A methionine on a helix, with a second methionine one turn away and glutamates alongside, marks this site on the HTH-type FeoC domain-containing transcriptional regulator of Sutterella sp. AM11-39. The binder was a 115-residue nanobody. All structures and binding effects described here were computed, and none was measured in a laboratory.

Target sequence: MSLLMDIQDYLRRYGTATQPELAQQFRTTFEMVEMVAETLRTKGKVRFTKVLPACASGACSGSCAQTPKHDEGKRVPVRVYEWIGTKP

Starting nanobody: QVQLVESGGGLVQAGGSLRLSCAASGFRAGPLISAWYRQAPGKEREWVAAISPSGGTTKYADSVKGRFTISRDNAKNTVYLQMNSLKPEDTAVYYCYVLDERDYWGQGTQVTVSA

The predicted pose of the binder on its target:
Amino acid sequence: MSLLMDIQDYLRRYGTATQPELAQQFRTTFEMVEMVAETLRTKGKVRFTKVLPACASGACSGSCAQTPKHDEGKRVPVRVYEWIGTKP
Amino acid sequence: QVQLVESGGGLVQAGGSLRLSCAASGFRAGPLISAWYRQAPGKEREWVAAISPSGGTTKYADSVKGRFTISRDNAKNTVYLQMNSLKPEDTAVYYCYVLDERDYWGQGTQVTVSA
Repeated sequence: MSLLMDIQDYLRRYGTATQPELAQQFRTTFEMVEMVAETLRTKGKVRFTKVLPACASGACSGSCAQTPKHDEGKRVPVRVYEWIGTKP
Repeated sequence: QVQLVESGGGLVQAGGSLRLSCAASGFRAGPLISAWYRQAPGKEREWVAAISPSGGTTKYADSVKGRFTISRDNAKNTVYLQMNSLKPEDTAVYYCYVLDERDYWGQGTQVTVSA
């Protein structure tokens, strides 16, 4: 089974998945996940969305709202892939 | 029969350059997602770079950004890895990878960078 087919089947089965989730699940890089997802998007099977990073502290009520971490680790939104293909 | 044949490996001094080629044959229609991986002795295989079927999108591992360039010539069904400013840590067997309904791997070509 190829990485392409594995990611496609996972998204079809679960509806959505994040880029880190797919990279971990299939032991591959964020970049390879994005390459596969872009291929699926151009075929009309997947769309991309973004969500803000979850708070790291566990006490989110104050710290998440106060400051984005501009210079620490260069935080970016998490890429989410959504299955929009039809059943065969 | 699907085959991937790498070439262009060898011994080079640090700071030097090499260009790897991966010639593909036996694939059905169309270009496919392609990538280069490498494996140093005693380490796990590591992704290096990837290129979209059209060649319009390229991605690189952080360790090689700015030094390596992946490209393709779809008329020849060949993917290239231009490696510049080579470092001893780039020493590895380099594998061509093509992503289709099945994963396809080349046999590997040795790249050795001496200090």

Numbering is sequential along each chain and follows no antibody scheme. In the starting model, the binder's I33 rested on target M35 and V36, W47 on T29, E31 and M32, and Y97 on M32. Binder K59 and E44 formed salt bridges with target E34 and R27, while CDR3 lay along target S2, L3 and L4. Every mutation was in the binder, and each variant was built on the running best and compared with it.

## Variant 1: S52V+R102L

Binder S52, in CDR2, only grazed target M35, and R102, in CDR3, grazed target S2. The S52V+R102L change was predicted to hurt binding. The variant could not be placed reliably on the target. Both mutations replaced polar groups with hydrocarbon, but such faint original contacts did not explain the loss.

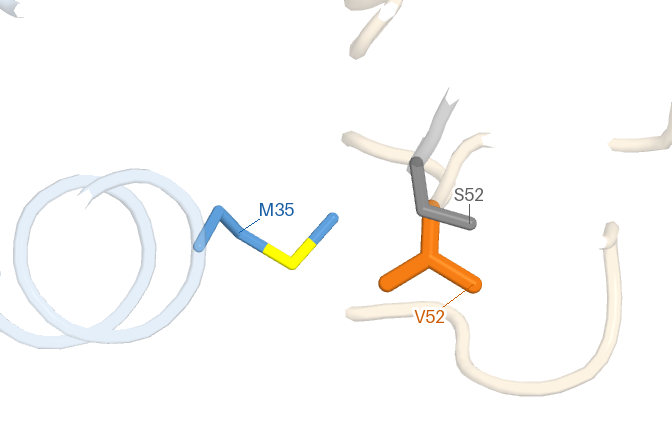
S52V beside target M35, with the old side chain in gray, the new one in orange and target residues in blue. Each close-up shows one of several predicted models, with close polar atoms joined by dashes; only those that persist from model to model count as bonds in the text.

## Variant 2: D100P+R102H+D103Y

In CDR3, the backbone of D100 hydrogen-bonded to target S2, which R102 brushed. D103 lay against S2 and hydrogen-bonded to the backbone of target L3. Due to D100P+R102H+D103Y, the modelled interaction was severely undermined. No dependable pose emerged. Proline restricts the backbone and tyrosine lacks aspartate's compact carboxylate, so either might have disturbed the loop's hydrogen bonds.

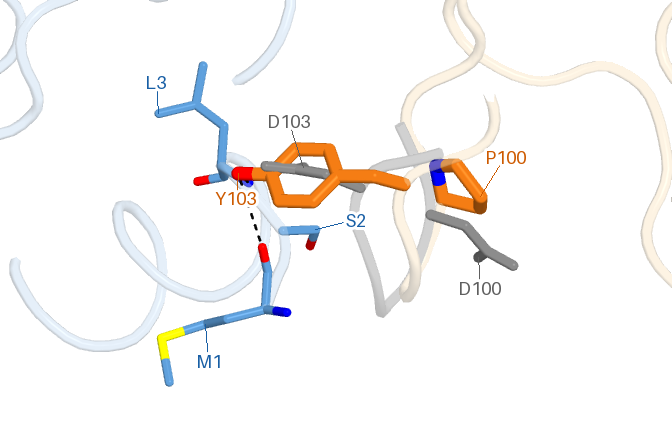
D103Y and D100P near target M1, S2 and L3.

## Variant 3: I33V+D103H

I33, in CDR1, covered target M35 and V36, while D103 met target S2 and the L3 backbone. The predicted interface after I33V+D103H was plausibly far less stable. Its geometry was uncertain. Valine offers less surface to the helix, and histidine is a poor mimic of an acid, but the two effects could not be separated.

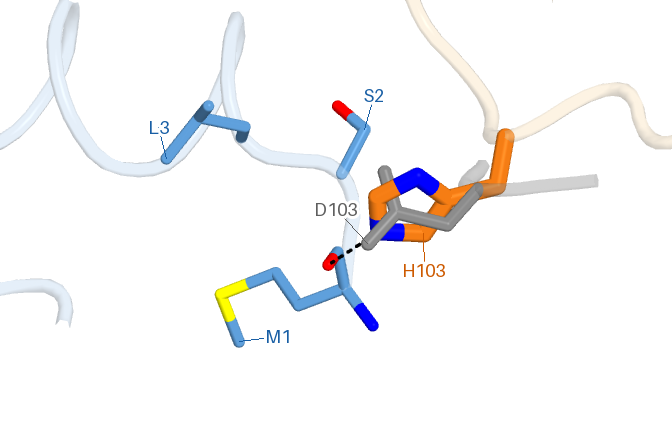
D103H with target M1, S2 and L3.

## Variant 4: T57S+L99I

T57, in CDR2, had marginal contact with target M35, and L99, in CDR3, sat against target S2, L3 and L4. The T57S+L99I change was predicted to help binding, and it became the running best.

S57 hydrogen-bonded to target E38, and I99 kept L3 and L4 while leaving S2. Binder K59 added packing on target E34 and a salt bridge to E38, and binder I33 reached target T39. Better pairing with the helix's acids may have driven the gain, though neither mutation was tried alone.

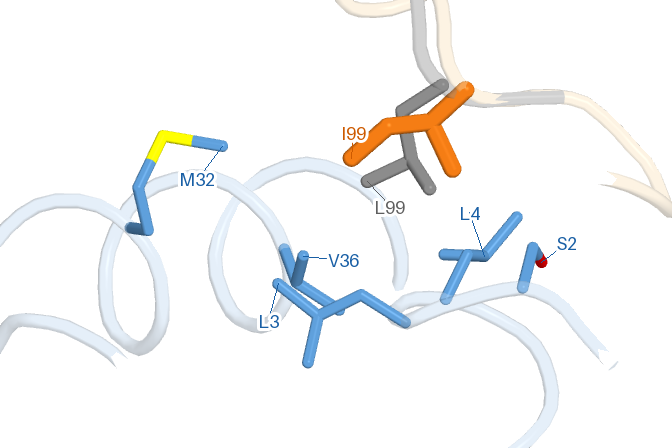
L99I among target S2, L3, L4, M32 and V36.

## Variant 5: L32Y+S52N+D100A

Binder L32, in CDR1, had no persistent target contact, S52 skimmed target M35, and D100 bonded to target S2 through its backbone. Due to L32Y+S52N+D100A, the computed interaction was reinforced, and all three were carried forward.

N52 now packed against M35, whereas Y32 stayed clear of the target. A100 retained the S2 bond, which needed no acidic side chain, although binder E101 lost its own backbone bond to S2. Fuller coverage of M35 was one possible source of the gain.

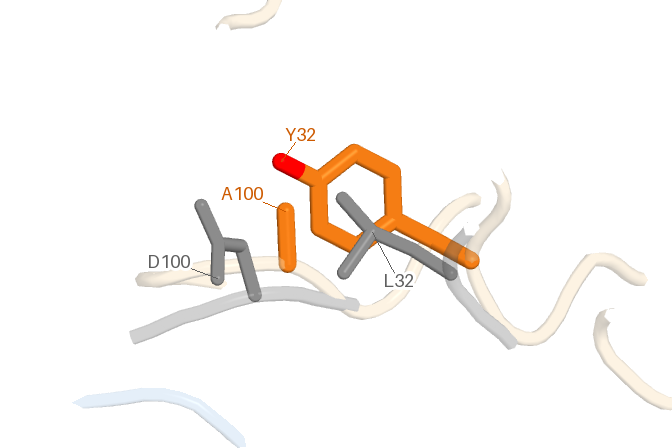
D100A and L32Y, with no target residue close enough to be drawn.

## Variant 6: I51V+Y97F+I99P

I51, in CDR2, just reached target M35. In CDR3, Y97 leaned on target M32 and I99 on L3 and L4. The modelled interface after I51V+Y97F+I99P was plausibly as stable as before, and the running best was retained.

V51 remained peripheral and F97 kept M32, suggesting that the ring mattered more than the hydroxyl. P99 largely withdrew from the leucines. New packing may have compensated: binder Y32 on target L4, I33 on target M32, and A50 on target M35.

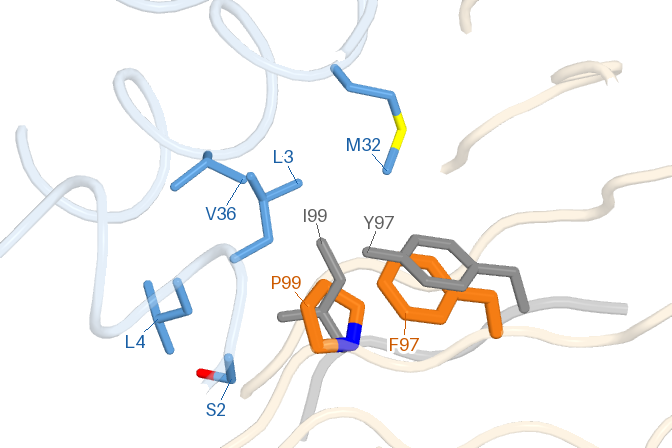
I99P and Y97F with target L3, L4 and M32.

## Variant 7: I33L+S57N+E101D

Binder I33 lay on target M35 and V36, S57 bonded to target E38, and E101 brushed target M1 and S2. The I33L+S57N+E101D change was predicted to hurt binding badly.

L33 kept both partners and binder A50 gained M35, but N57 only grazed M35 and D101 only S2. The E38 hydrogen bond disappeared, as did binder A100's bond to S2. Those polar losses probably outweighed the packing.

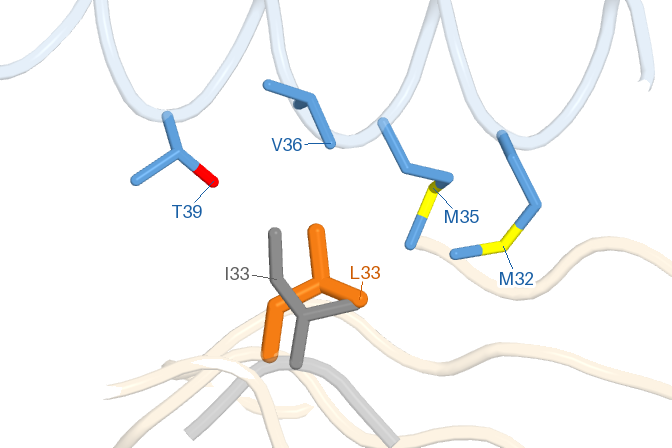
L33 replacing I33 beside target M32, M35, V36 and T39.

## Variant 8: S57G+K59R+D103R

S57 bonded to target E38. K59, also in CDR2, stretched over target E31, E34 and M35, with salt bridges to E34 and E38. D103 held target S2 and L3. Due to S57G+K59R+D103R, the predicted interaction was heavily undermined. There was no trustworthy pose. Arginine preserved the charge at 59, but removing the hydroxyl at 57 and reversing the charge at 103 could have weakened both ends of the interface.

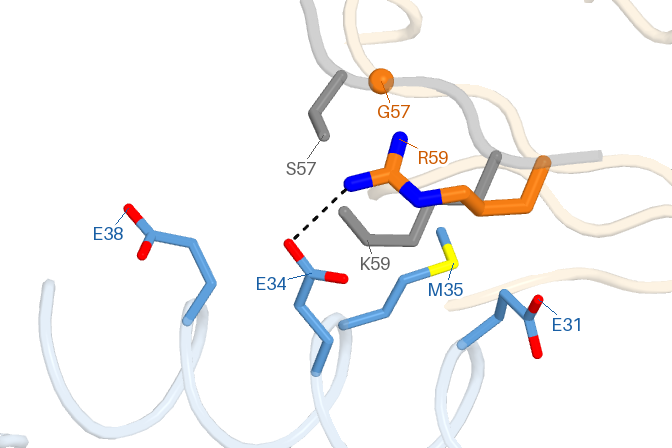
K59R and S57G facing target E31, E34, M35 and E38.

## Variant 9: N52L+Y97H

Binder N52 rested on target M35, and Y97 on target M32. The computed interface after N52L+Y97H was plausibly much less stable.

L52 touched both M35 and target E38, and binder A50 gained M35, but H97 had no lasting contact. The smaller, more polar ring probably suited methionine poorly, and leucine next to an acid may have added a cost.

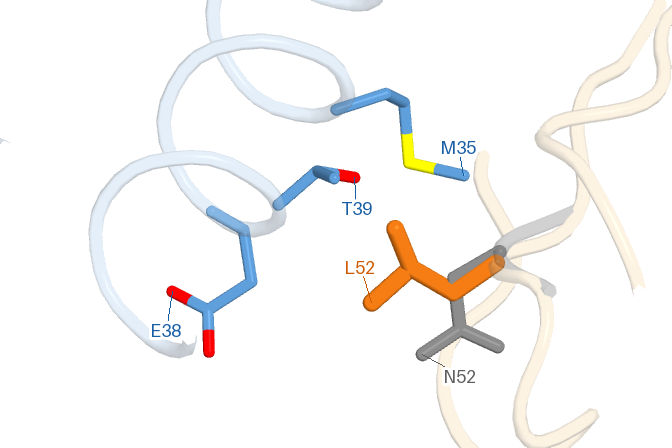
N52L near target M35, E38 and T39.

## Variant 10: A35V+Y97F+D103G

Binder A35, in CDR1, shared target M32 with Y97, while D103 engaged target S2 and L3. The A35V+Y97F+D103G change was predicted to hurt binding greatly. No binding geometry was convincing. Since F97 had been tolerated in variant 6, crowding by valine or the loss of the carboxylate was the likelier cause.

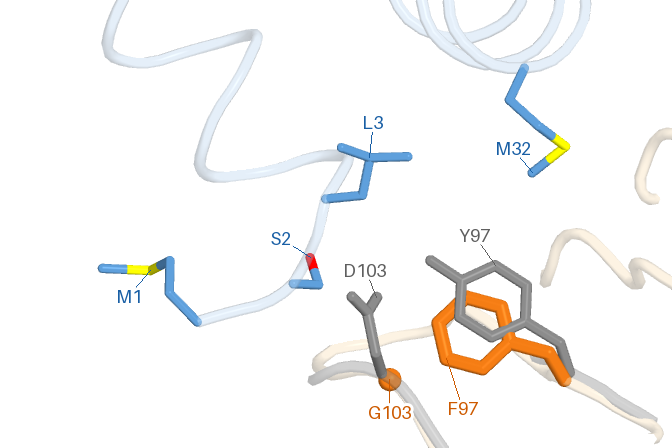
D103G and Y97F, laid onto the earlier design's pose, with target S2, L3 and M32.

## Variant 11: N52Q+Y97A+I99R

Binder N52, Y97 and I99 covered target M35, M32 and the L3/L4 pair, respectively. Due to N52Q+Y97A+I99R, the modelled interaction was strongly undermined.

Q52 packed on M35 and E38 and hydrogen-bonded to T39 and the M35 backbone. Binder A50 gained M35, and E101 regained its S2 bond. However, A97 and binder A35 both lost target M32, and R99 kept only L3. The added hydrogen bonds apparently could not replace that hydrophobic packing.

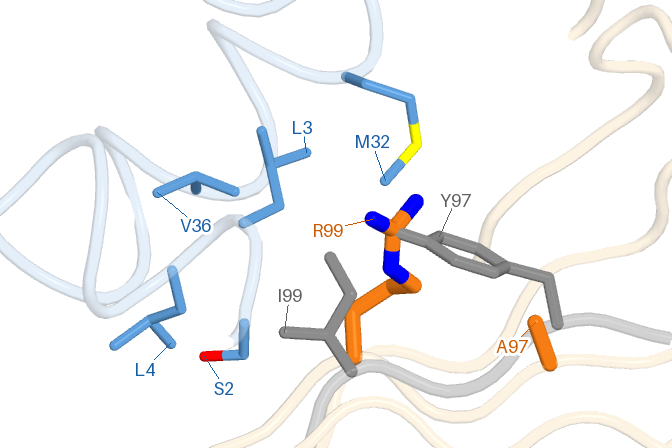
I99R and Y97A with target L3, L4, M32 and V36.

## Variant 12: A29I+S34A+R102S

Binder A29 and S34, both in CDR1, made no consistent target contact, and R102 skimmed target M1 and S2. The predicted interface after A29I+S34A+R102S was plausibly more stable, making this the running best.

I29 and A34 remained out of contact, S102 grazed S2, and binder K59 lost its salt bridge to target E34 while keeping the one to E38. These contacts did not account for the gain, which may have come from loop shape.

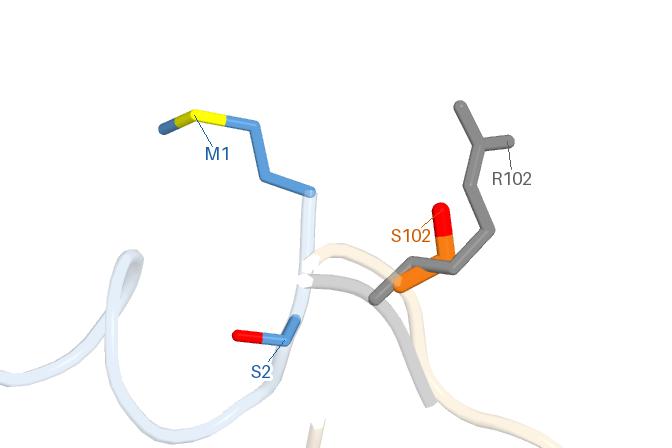
R102S beside target M1 and S2.

## Variant 13: I33T+S57D

Binder I33 spanned target M35 and V36, and S57 bonded to target E38. The I33T+S57D change was predicted to hurt binding sharply.

T33 kept only M35, which D57 merely brushed. Binder K59 switched its salt bridge from E38 to target E34, while binder A50 picked up M35 and I99 picked up V36. Aspartate likely repelled E38, and threonine offered the helix less hydrophobic surface.

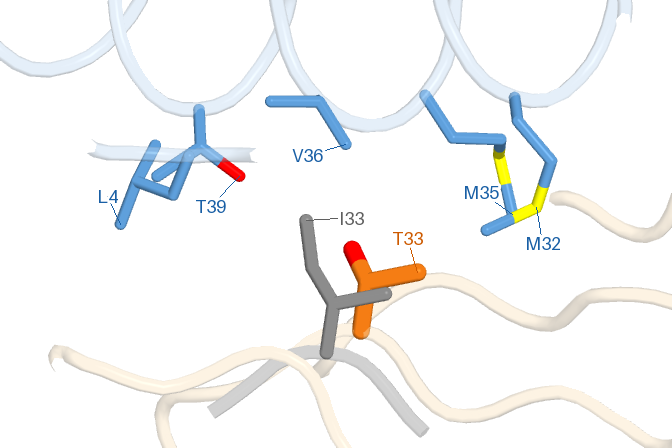
I33T among target M32, M35, V36 and T39.

## Variant 14: K59M+Y97L+D103F

Binder K59 lay across target E31, E34 and M35 and paired with E38. Y97 touched target M32, and D103 held S2 and L3. Due to K59M+Y97L+D103F, the computed interaction was deeply undermined. The nanobody had no well-defined placement. The charge at 59, the ring at 97 and the carboxylate at 103 went together, so any of them could have mattered.

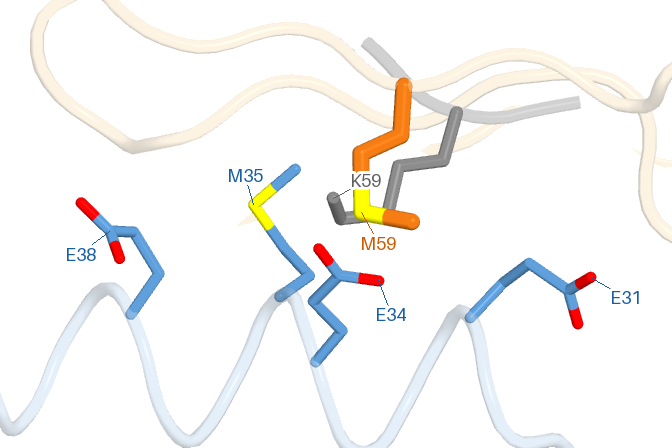
K59M opposite target E31, E34, M35 and E38.

## Variant 15: S57M+T58D+K59I

In CDR2, S57 and K59 both engaged target E38, K59 also covered E31, E34 and M35, and T58 grazed M35. The modelled interface after S57M+T58D+K59I was plausibly less stable.

M57 packed on E34, M35 and E38, I59 on E31 and M35, and D58 on nothing consistently. Hydrocarbon could cover this surface, but it probably left the glutamates short of polar partners.

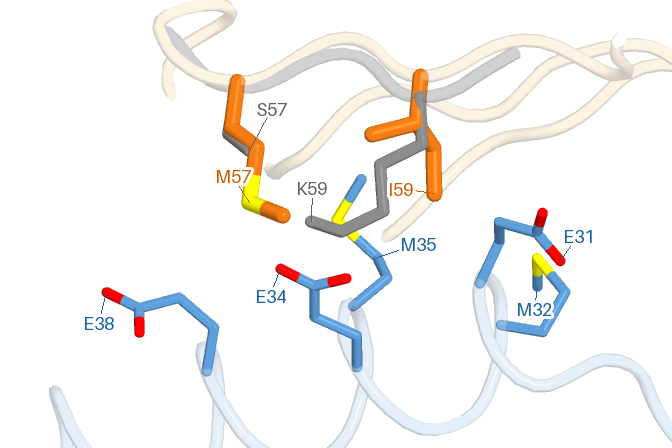
K59I and S57M along target E31, E34, M35 and E38.

## Variant 16: E101D+S102E+D103E

At the end of CDR3, E101 brushed target M1 and S2, S102 brushed S2, and D103 contacted S2 and the L3 backbone. The E101D+S102E+D103E change was predicted to hurt binding severely.

E103 reproduced the aspartate's contacts, and D101 and E102 lightly touched M1 and S2. The contacts therefore gave no explanation, though three consecutive acids may have strained the loop.

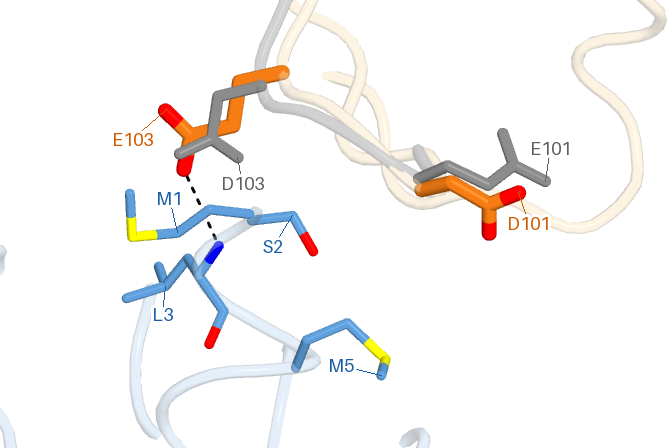
D103E and E101D near target M1, S2, L3 and M5.

## Variant 17: A35E+K59R+E101L

Binder A35 sat against target M32, K59 covered target E31, E34 and M35 and paired with E38, and E101 skimmed target M1 and S2. Due to A35E+K59R+E101L, the predicted interaction was greatly undermined. No reliable complex was obtained. Burying a larger, charged residue against M32 was a plausible cause, although K59R had also appeared in variant 8.

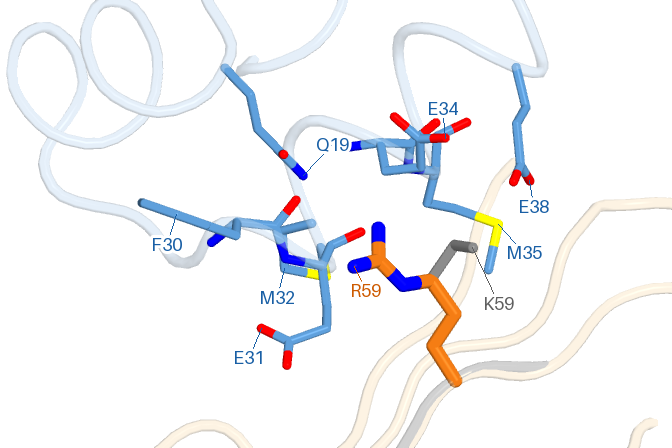
K59R, laid onto the earlier design's pose, with target E31, E34, M35 and E38.

## The final design

The overall best was variant 12, carrying A29I+L32Y+S34A+S52N+T57S+L99I+D100A+R102S. It was predicted to bind far better than the start, with a confidently modelled interface.

Final sequence: QVQLVESGGGLVQAGGSLRLSCAASGFRIGPYIAAWYRQAPGKEREWVAAINPSGGSTKYADSVKGRFTISRDNAKNTVYLQMNSLKPEDTAVYYCYVIAESDYWGQGTQVTVSA

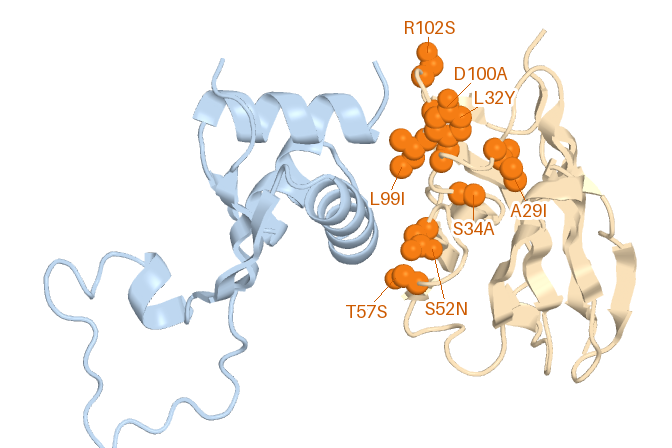
The final complex, with the target in pale blue, the binder in pale orange and side chains that differ from the start as orange spheres.

## What the target wants

Mutations always came in groups, so preferences at single positions remain inferences. The predictions favored close packing over the target's methionines: binder I33 and N52 on M35, and W47, a small A35 and an aromatic residue at 97 on M32. Beside the target's glutamates, they favored a small hydrogen-bond donor, S57, and a positive charge, K59, both directed at E38. At the target's N-terminus, they favored I99 on L3 and L4, a backbone bond from A100 to S2, and aspartate at 103 bonded to the L3 backbone.

The predictions argued against replacing binder D103, even with glutamate, or I33, even with close relatives, since every such variant fared far worse. They also disfavored losing the six-membered ring at 97, enlarging position 35, putting an acid at 57, or trading the polar partners of target E38 for hydrophobic contact.